# Antibody Fv design against a bacterial ubiquitin-like domain-containing protein

Target sequence: MNQHQHDSQNKMHLTILVDGIPKEEDFVSNLKVEEVIKMLLPPGEKQNWEKYILSDRENKLDTSKSLEDNGVKENDVLSLTQKDGGGGHLDF

Starting Fv, numbered sequentially along each chain: VH: QVQLVQSGAEVKKPGSSVKVSCKASGGTLYNYVVSWVRQAPGQGLEWMGGILSNRGTTNYAQKFQGRVTITADESTSTAYMELSSLRSEDTAVYYCAREAGAVKSIPMGMGVWGQGTLVTVSS VL: AIRMTQSPSSVSASVGDRVTITCRASQGLYRLLAWYQQKPGRAPKLLISTASRLQSGVPSRFSGGGSGRGFTLTISSLQLEDFATYYCQQTYELPYTFGQGTKVEIK

Structure prediction before any mutation:
Amino acid sequence: MNQHQHDSQNKMHLTILVDGIPKEEDFVSNLKVEEVIKMLLPPGEKQNWEKYILSDRENKLDTSKSLEDNGVKENDVLSLTQKDGGGGHLDF
Amino acid sequence: QVQLVQSGAEVKKPGSSVKVSCKASGGTLYNYVVSWVRQAPGQGLEWMGGILSNRGTTNYAQKFQGRVTITADESTSTAYMELSSLRSEDTAVYYCAREAGAVKSIPMGMGVWGQGTLVTVSS
Amino acid sequence: AIRMTQSPSSVSASVGDRVTITCRASQGLYRLLAWYQQKPGRAPKLLISTASRLQSGVPSRFSGGGSGRGFTLTISSLQLEDFATYYCQQTYELPYTFGQGTKVEIK
């Protein structure tokens, strides 16, 4: 049932498509999107976090706000892609 | 609200080719994948391939590789699908569809569909 | 390619009934699954994205659930306009593939 999804009331379970490749992660719901992006990048790429976009459905998330302040909900699917590169839908 | 309008029905002989057009109005194809999906009479849906017009990137289902060519013209907001070496089993309604999300968003499925183009292949 | 299998193939139901359609994938999709409605002579209409997200303008009696390999579409109180064929489609990898369809017939 759904009750175990919120055993920790300050976390949410998300699916993140990192350049189209799915990962499941739990995040503290008031974590700023900037930090989420950094957590998703490999160590050598974290300083380049500003080159990336985290999107919810059709909207770019505001990196200065938290996941919850951007309206992200439990079990949402998000997409992490580079601003100027290719990436996105499945080899397109 | 974007609409996709397809070219009219076609009757073709085996061995020939057909080219179906798909014009967007009231919106854009820029940064959206346009897919082609066919449906034989009384059958289900079959994805043939797709294009991201502003990058020129195409992907085809292996079943159609070598027989299908998908192109687009950004200046007219029109996508095209050409299927060659037609056989009777290619008789189907051919749909174009734009994905609901832009290419860098999540893959949400095909949100806008053309009206379909019946292609009949008969001897 | 990922095989998508729907059940049942058809269902006969009355107005007001609860109808549930199941879609199973040959491999895990996470939540990357869409549902479509298709009426005779018409193009498919996207109902649900990412397993459970209703598209704008879709009535709230439609709902979706599941993740991984098993998914459901539920119509909580069937209406006459819901007579149609329903398809699931995985959006996880190319080639995109659809279930074979479930025909919902109104008694």

All structures and binding effects here are computed predictions, not experimental findings.

1. The first variant combines heavy-chain Ile51→Ala with light-chain Leu32→Phe/Arg53→Ser. Ile51 grazes target Phe92, Leu32 rests on target Leu17, and Arg53 salt-bridges target Asp76 while lying against the like-charged Arg57. Predicted affinity decreases sharply, and the starting design remains the incumbent. No reliable pose emerges, so the responsible change cannot be identified.

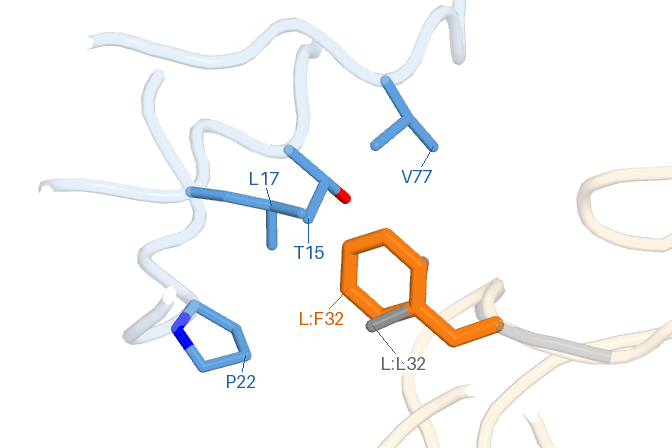
Light-chain Leu32→Phe overlaid on the incumbent's pose near target Leu17, Pro22 and Val77, with the old side chain gray, the new one orange and target residues blue. The close-ups each come from a single predicted structure, whose polar contacts are dashed; some don't hold up in repeat predictions, and the text doesn't count them.

2. Heavy-chain Asn59→Asp is paired with light-chain Leu32→Lys. Asn59 hydrogen-bonds to the backbone of target Asp91 and touches Phe92, while Leu32 contacts target Leu17. The pair is expected to hurt badly and is dropped. The pose is uncertain, but charge may be unwelcome at either site: Asp would approach an acidic residue, and Lys a hydrophobic one.

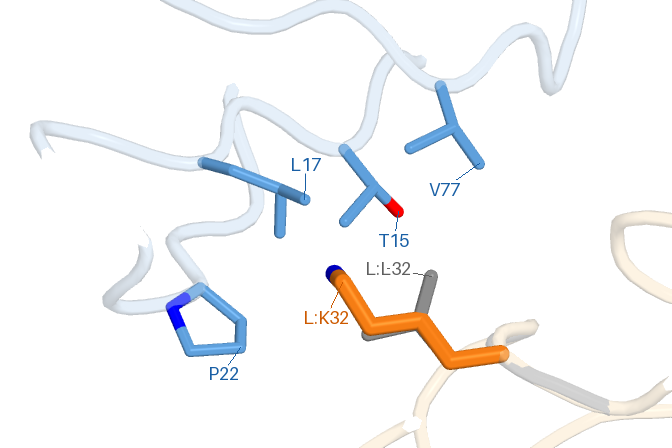
Light-chain Leu32→Lys overlaid on the incumbent's pose near target Leu17, Pro22 and Val77.

3. Heavy-chain Ser105→Gly removes a CDR-H3 hydroxyl that hydrogen-bonds to the backbone of target Arg57. The variant is predicted to bind more tightly and becomes the incumbent. Gly105 only brushes the target, but its neighbors shift. Heavy-chain Ala102 gains a backbone hydrogen bond to target Glu58, Ile106 trades target Arg57 for Asp56, and Lys104 loses some contacts. Glycine's backbone freedom may let the loop settle more comfortably.

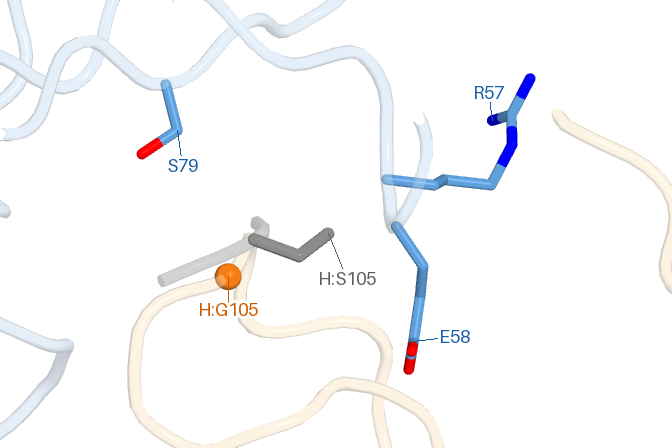
Heavy-chain Ser105→Gly with target Arg57, Glu58 and Ser79.

4. Heavy-chain Val103→Asn accompanies light-chain Leu32→Phe/Tyr92→Val. Val103 shares a backbone hydrogen bond with target His89, Leu32 now only skims target Leu17, Pro22 and Val77, and Tyr92 lies on target Pro22. Predicted affinity decreases steeply, so the incumbent stays. The model finds no dependable pose. Leu32 replacement is common to all three such cases so far, which casts suspicion on it without isolating it.

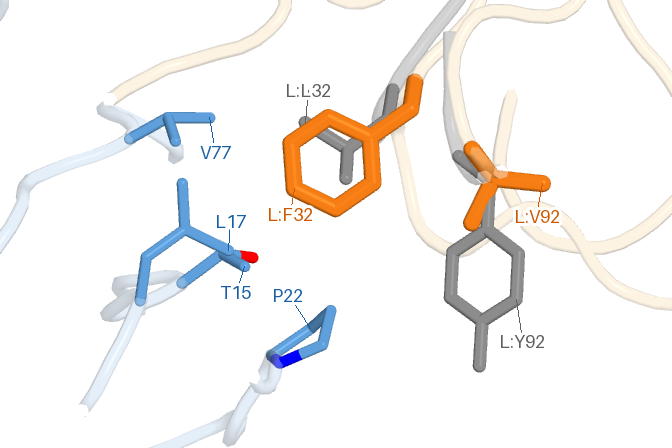
Light-chain Leu32→Phe/Tyr92→Val with target Thr15, Leu17, Pro22 and Val77.

5. Heavy-chain Ile106→Val and light-chain Tyr92→Leu shrink two side chains. Ile106 sits against target Leu17, Asp56 and the Val77–Ser79 strand, and Tyr92 against target Pro22. Together they are expected to enhance affinity, and both are kept. Val106 touches target Arg57, Val77 and Leu78, Leu92 still reaches Pro22, and heavy-chain Arg55 gains contacts with target Gly86, Gly87 and Phe92. Less bulk may seat the antibody better, though neither change can claim the credit alone.

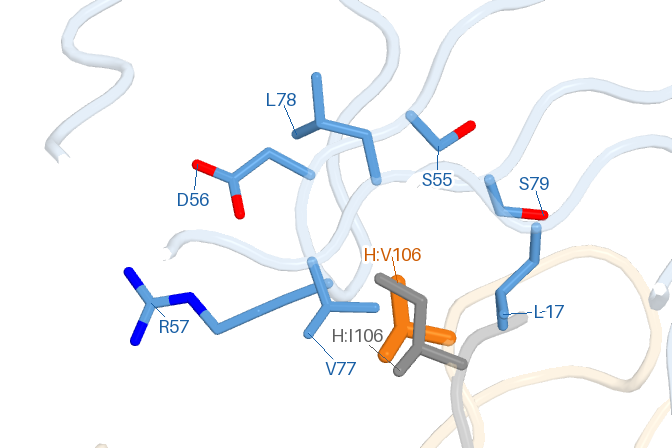
Heavy-chain Ile106→Val with target Leu17, Arg57, Val77 and Leu78.

6. This variant carries heavy-chain Val103→Ile and light-chain Arg53→Glu/Glu93→Ser. Val103 bonds through its backbone to target His89, and Glu93 grazes target Leu90. Arg53 salt-bridges target Asp56 and Asp76 but sits near Arg57. Predicted affinity is essentially unchanged, and the incumbent stands. Ile103 preserves the backbone bonds. Glu53 pairs with target Arg57 but now faces Asp76, so on this mixed-charge patch the reversal probably swaps one repulsion for another.

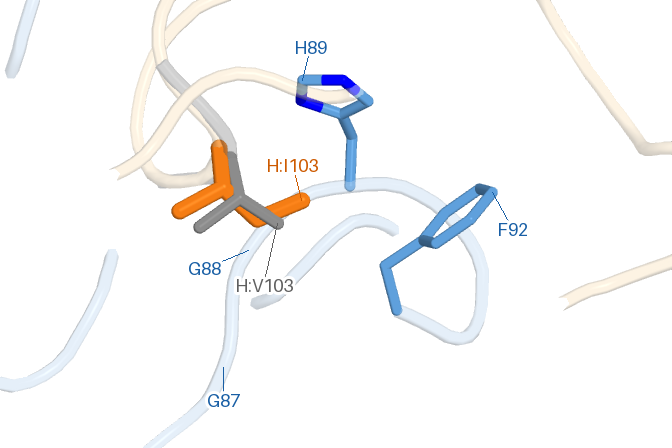
Heavy-chain Val103→Ile with target Gly88, His89 and Phe92.

7. Heavy-chain Leu52→Met/Val106→Ile alters one residue touching target Phe92 and another touching target Arg57, Val77 and Leu78. The variant is predicted to bind more weakly and is set aside. Met52 still meets Phe92 and Ile106 regains its broader footprint, but heavy-chain Val103 loses its hydrogen bonds to target His89. The extra methyl group may displace CDR-H3, although Met52 could also contribute.

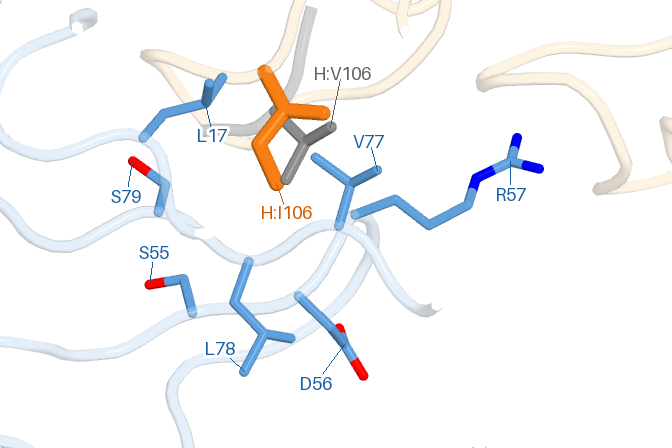
Heavy-chain Val106→Ile with target Leu17, Asp56 and Val77–Ser79.

8. Heavy-chain Ala100→Asn/Lys104→Arg changes two CDR-H3 residues. Ala100 barely reaches target Glu58. Lys104 lies along target Thr81 and hydrogen-bonds to Ser79 and the backbones of Gln82, Lys83, Gly85 and Gly86. The changes are expected to reduce affinity greatly, and neither is kept. Asn100 adds nothing, Arg104 loses Thr81 and the Gly86 bond, and heavy-chain Arg55 releases target Gly87 and Phe92. Lysine's compact ammonium group may fit this backbone loop better than a broad, flat guanidinium.

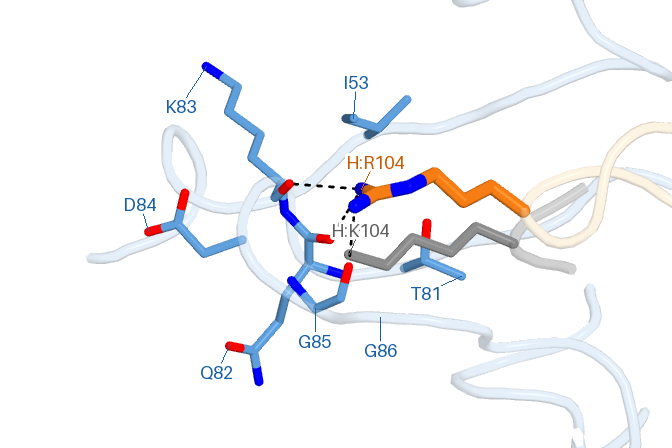
Heavy-chain Lys104→Arg with target Thr81–Gly86.

9. Heavy-chain Val106→Tyr places an aromatic ring where valine meets target Arg57, Val77 and Leu78. A large decrease in predicted affinity leaves the incumbent in place. Tyr106 reaches target Asp56 and hydrogen-bonds to the Val77 backbone, but loses Leu78, while heavy-chain Arg55 lets go of target Gly87 and Phe92. The ring probably disturbs the fit more than its new bond repays.

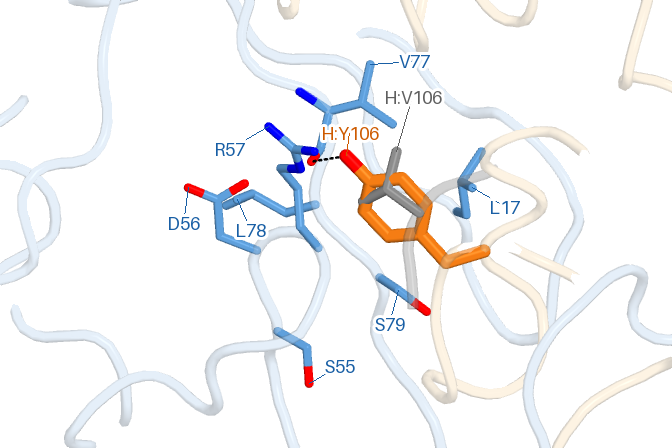
Heavy-chain Val106→Tyr with target Asp56, Arg57, Val77 and Leu78.

10. Heavy-chain Met108→Glu joins light-chain Arg53→Tyr/Gln55→His. Met108 and Arg53 both lie against target Arg57, Arg53 also salt-bridges target Asp56 and Asp76, and Gln55 makes no lasting contact. The combination is expected to help and becomes the incumbent. Glu108 salt-bridges Arg57, Tyr53 rests against it without repulsion, and light-chain Thr50 gains a hydrogen bond to it. His55 stays clear. Better surroundings for this target arginine likely outweigh the lost salt bridges, though the individual contributions are unresolved.

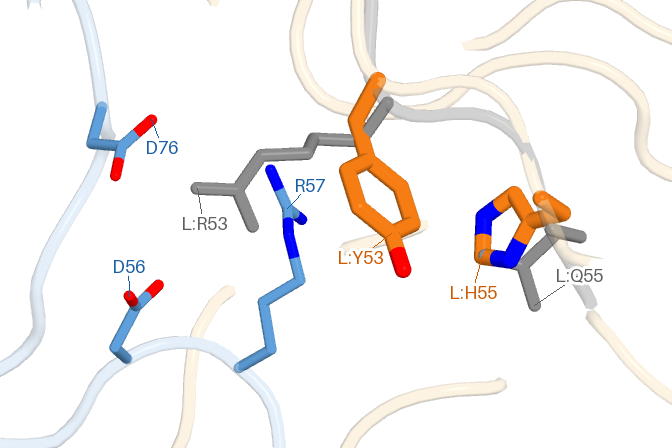
Light-chain Arg53→Tyr/Gln55→His with target Asp56, Arg57 and Asp76.

11. Light-chain Arg31→Ile replaces a CDR-L1 residue that lies against target Asn75 and hydrogen-bonds to its backbone. This variant is predicted to bind far more weakly and is discarded. Ile31 touches target Val77 instead. That hydrophobic contact apparently cannot substitute for arginine's reach and hydrogen bond.

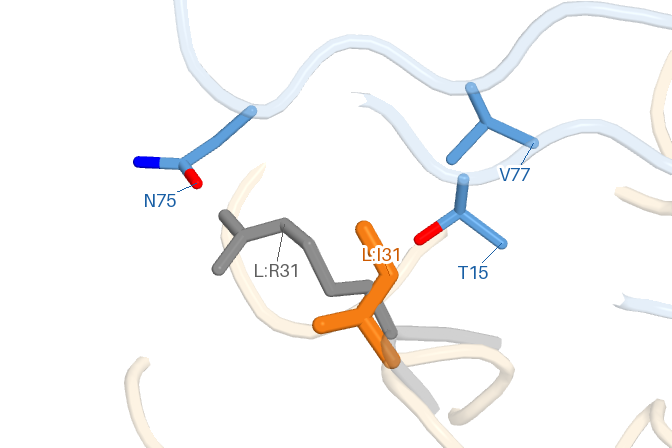
Light-chain Arg31→Ile with target Thr15, Asn75 and Val77.

12. Heavy-chain Val33→Ala comes with light-chain Thr91→Ser/Leu94→Ala. Val33 touches target Phe92, Leu94 touches target Leu90 and Phe92, and Thr91 has no stable contact. Predicted affinity decreases, and the incumbent is retained. Ala33 contacts both hydrophobic residues, but Ala94 only grazes target Asp91, Ser91 barely meets target His89, and heavy-chain Arg55 loses its hydrogen bonds. The smaller side chains probably support the target's C-terminal tail less well.

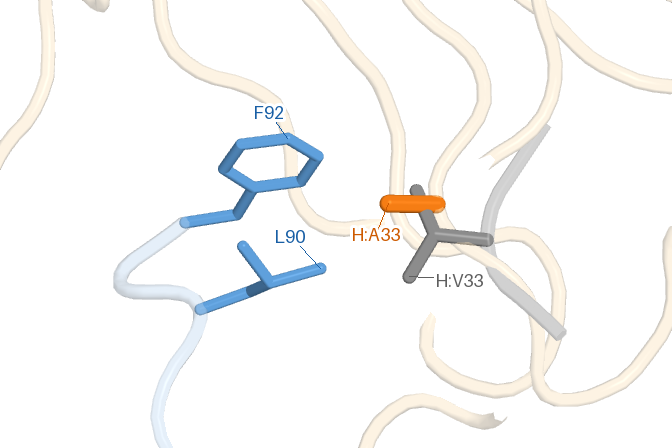
Heavy-chain Val33→Ala with target Leu90 and Phe92.

13. Light-chain Tyr30→Ile/Thr50→Glu acts on the target's strands. Tyr30 spans target Thr15, Pro22 and Glu24, while Thr50 touches target Val77 and hydrogen-bonds to Arg57. The pair is expected to hurt severely and is not adopted. Without a credible pose, lost aromatic coverage and a charge beside Val77 are only possible explanations.

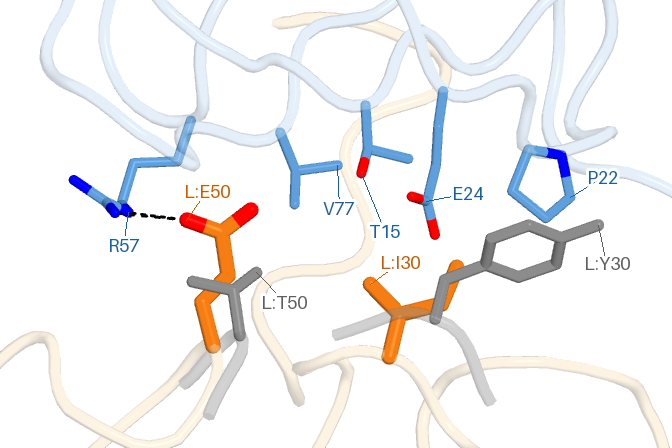
Light-chain Tyr30→Ile/Thr50→Glu with target Thr15, Pro22, Glu24, Arg57 and Val77.

14. Heavy-chain Val106→Tyr/Glu108→Asp is combined with light-chain Leu94→Val. Val106 contacts target Val77 and Leu78, Glu108 pairs with target Arg57, and Leu94 covers target Leu90 and Phe92. Predicted affinity decreases greatly, and the incumbent holds. Asp108 keeps the salt bridge and Tyr106 makes extensive contacts, but Val94 loses Leu90, and heavy-chain Val103 loses its backbone pairing with target His89. Given variant 9, Tyr106 is the likeliest cause.

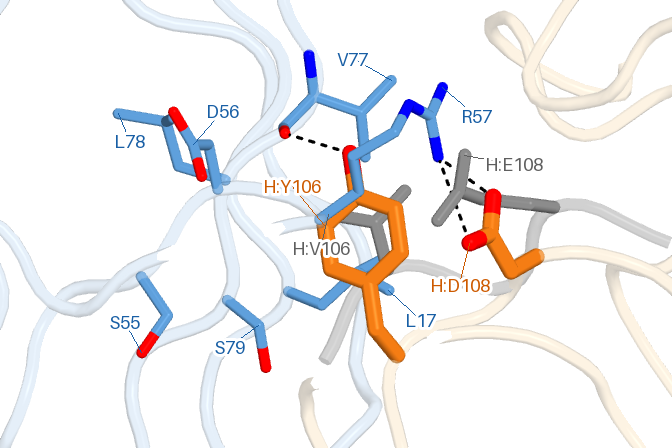
Heavy-chain Val106→Tyr/Glu108→Asp with target Asp56, Arg57 and Val77–Ser79.

15. Heavy-chain Lys104→Arg is tried with light-chain Tyr30→Phe/Leu94→Ile. Lys104 engages target Ser79 and the Thr81–Gly86 stretch, Tyr30 covers target Thr15, Pro22 and Glu24, and Leu94 meets target Leu90 and Phe92. These changes are expected to reduce affinity and are left out. Arg104 keeps its Ser79 bond but loses those to the loop backbone, Phe30 loses Thr15, and Ile94 shifts to target Asp91. Any of these losses could matter.

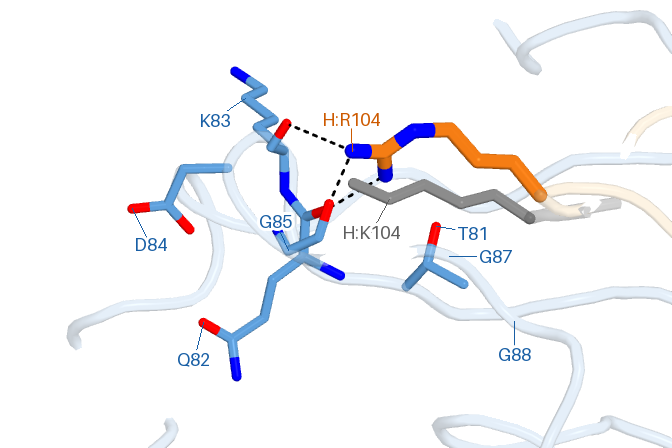
Heavy-chain Lys104→Arg with target Thr81–Gly85, Gly87 and Gly88.

The best design overall is variant 10, predicted to bind far more tightly than the start, with a confidently modelled interface. It carries heavy-chain Ser105→Gly/Ile106→Val/Met108→Glu and light-chain Arg53→Tyr/Gln55→His/Tyr92→Leu.

Final sequence: VH: QVQLVQSGAEVKKPGSSVKVSCKASGGTLYNYVVSWVRQAPGQGLEWMGGILSNRGTTNYAQKFQGRVTITADESTSTAYMELSSLRSEDTAVYYCAREAGAVKGVPEGMGVWGQGTLVTVSS VL: AIRMTQSPSSVSASVGDRVTITCRASQGLYRLLAWYQQKPGRAPKLLISTASYLHSGVPSRFSGGGSGRGFTLTISSLQLEDFATYYCQQTLELPYTFGQGTKVEIK

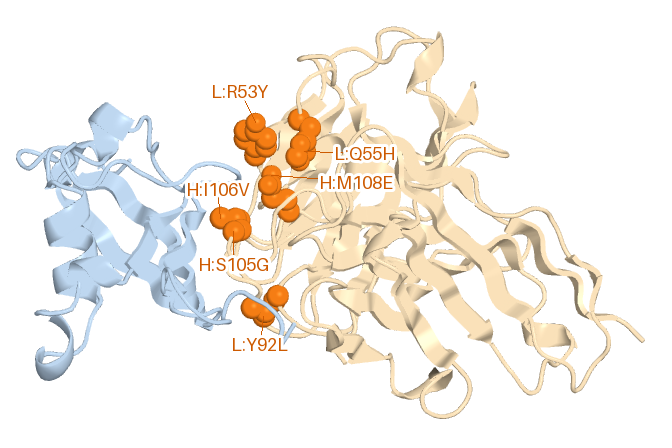
The final complex, with the target pale blue, the antibody pale orange and side chains that differ from the start as orange spheres.

Against this target, the predictions favor a CDR-H3 with glycine at heavy-chain 105, a small branched side chain at 106 against target Val77 and Leu78, and lysine at 104 bonding to the Gln82–Gly86 backbone. Target Arg57 appears best served by an acid at heavy-chain 108, with neutral light-chain Tyr53 and Thr50 alongside. The target's tail is held by heavy-chain Val103 and Glu99 at His89, by heavy-chain Arg55 and Asn59 along its backbone, and by hydrophobic residues around Leu90 and Phe92, including heavy-chain Val33 and Leu52 and light-chain Leu94. Light-chain Arg31 supplies a hydrogen bond to target Asn75, while light-chain Tyr30 and Leu92 cover target Pro22.

The clearest changes to avoid are tyrosine at heavy-chain 106 and isoleucine at light-chain 31, each unfavorable on its own. Arginine at heavy-chain 104 and replacements of light-chain Tyr30, Leu32 or Leu94 are also disfavored, though only in combination with other changes.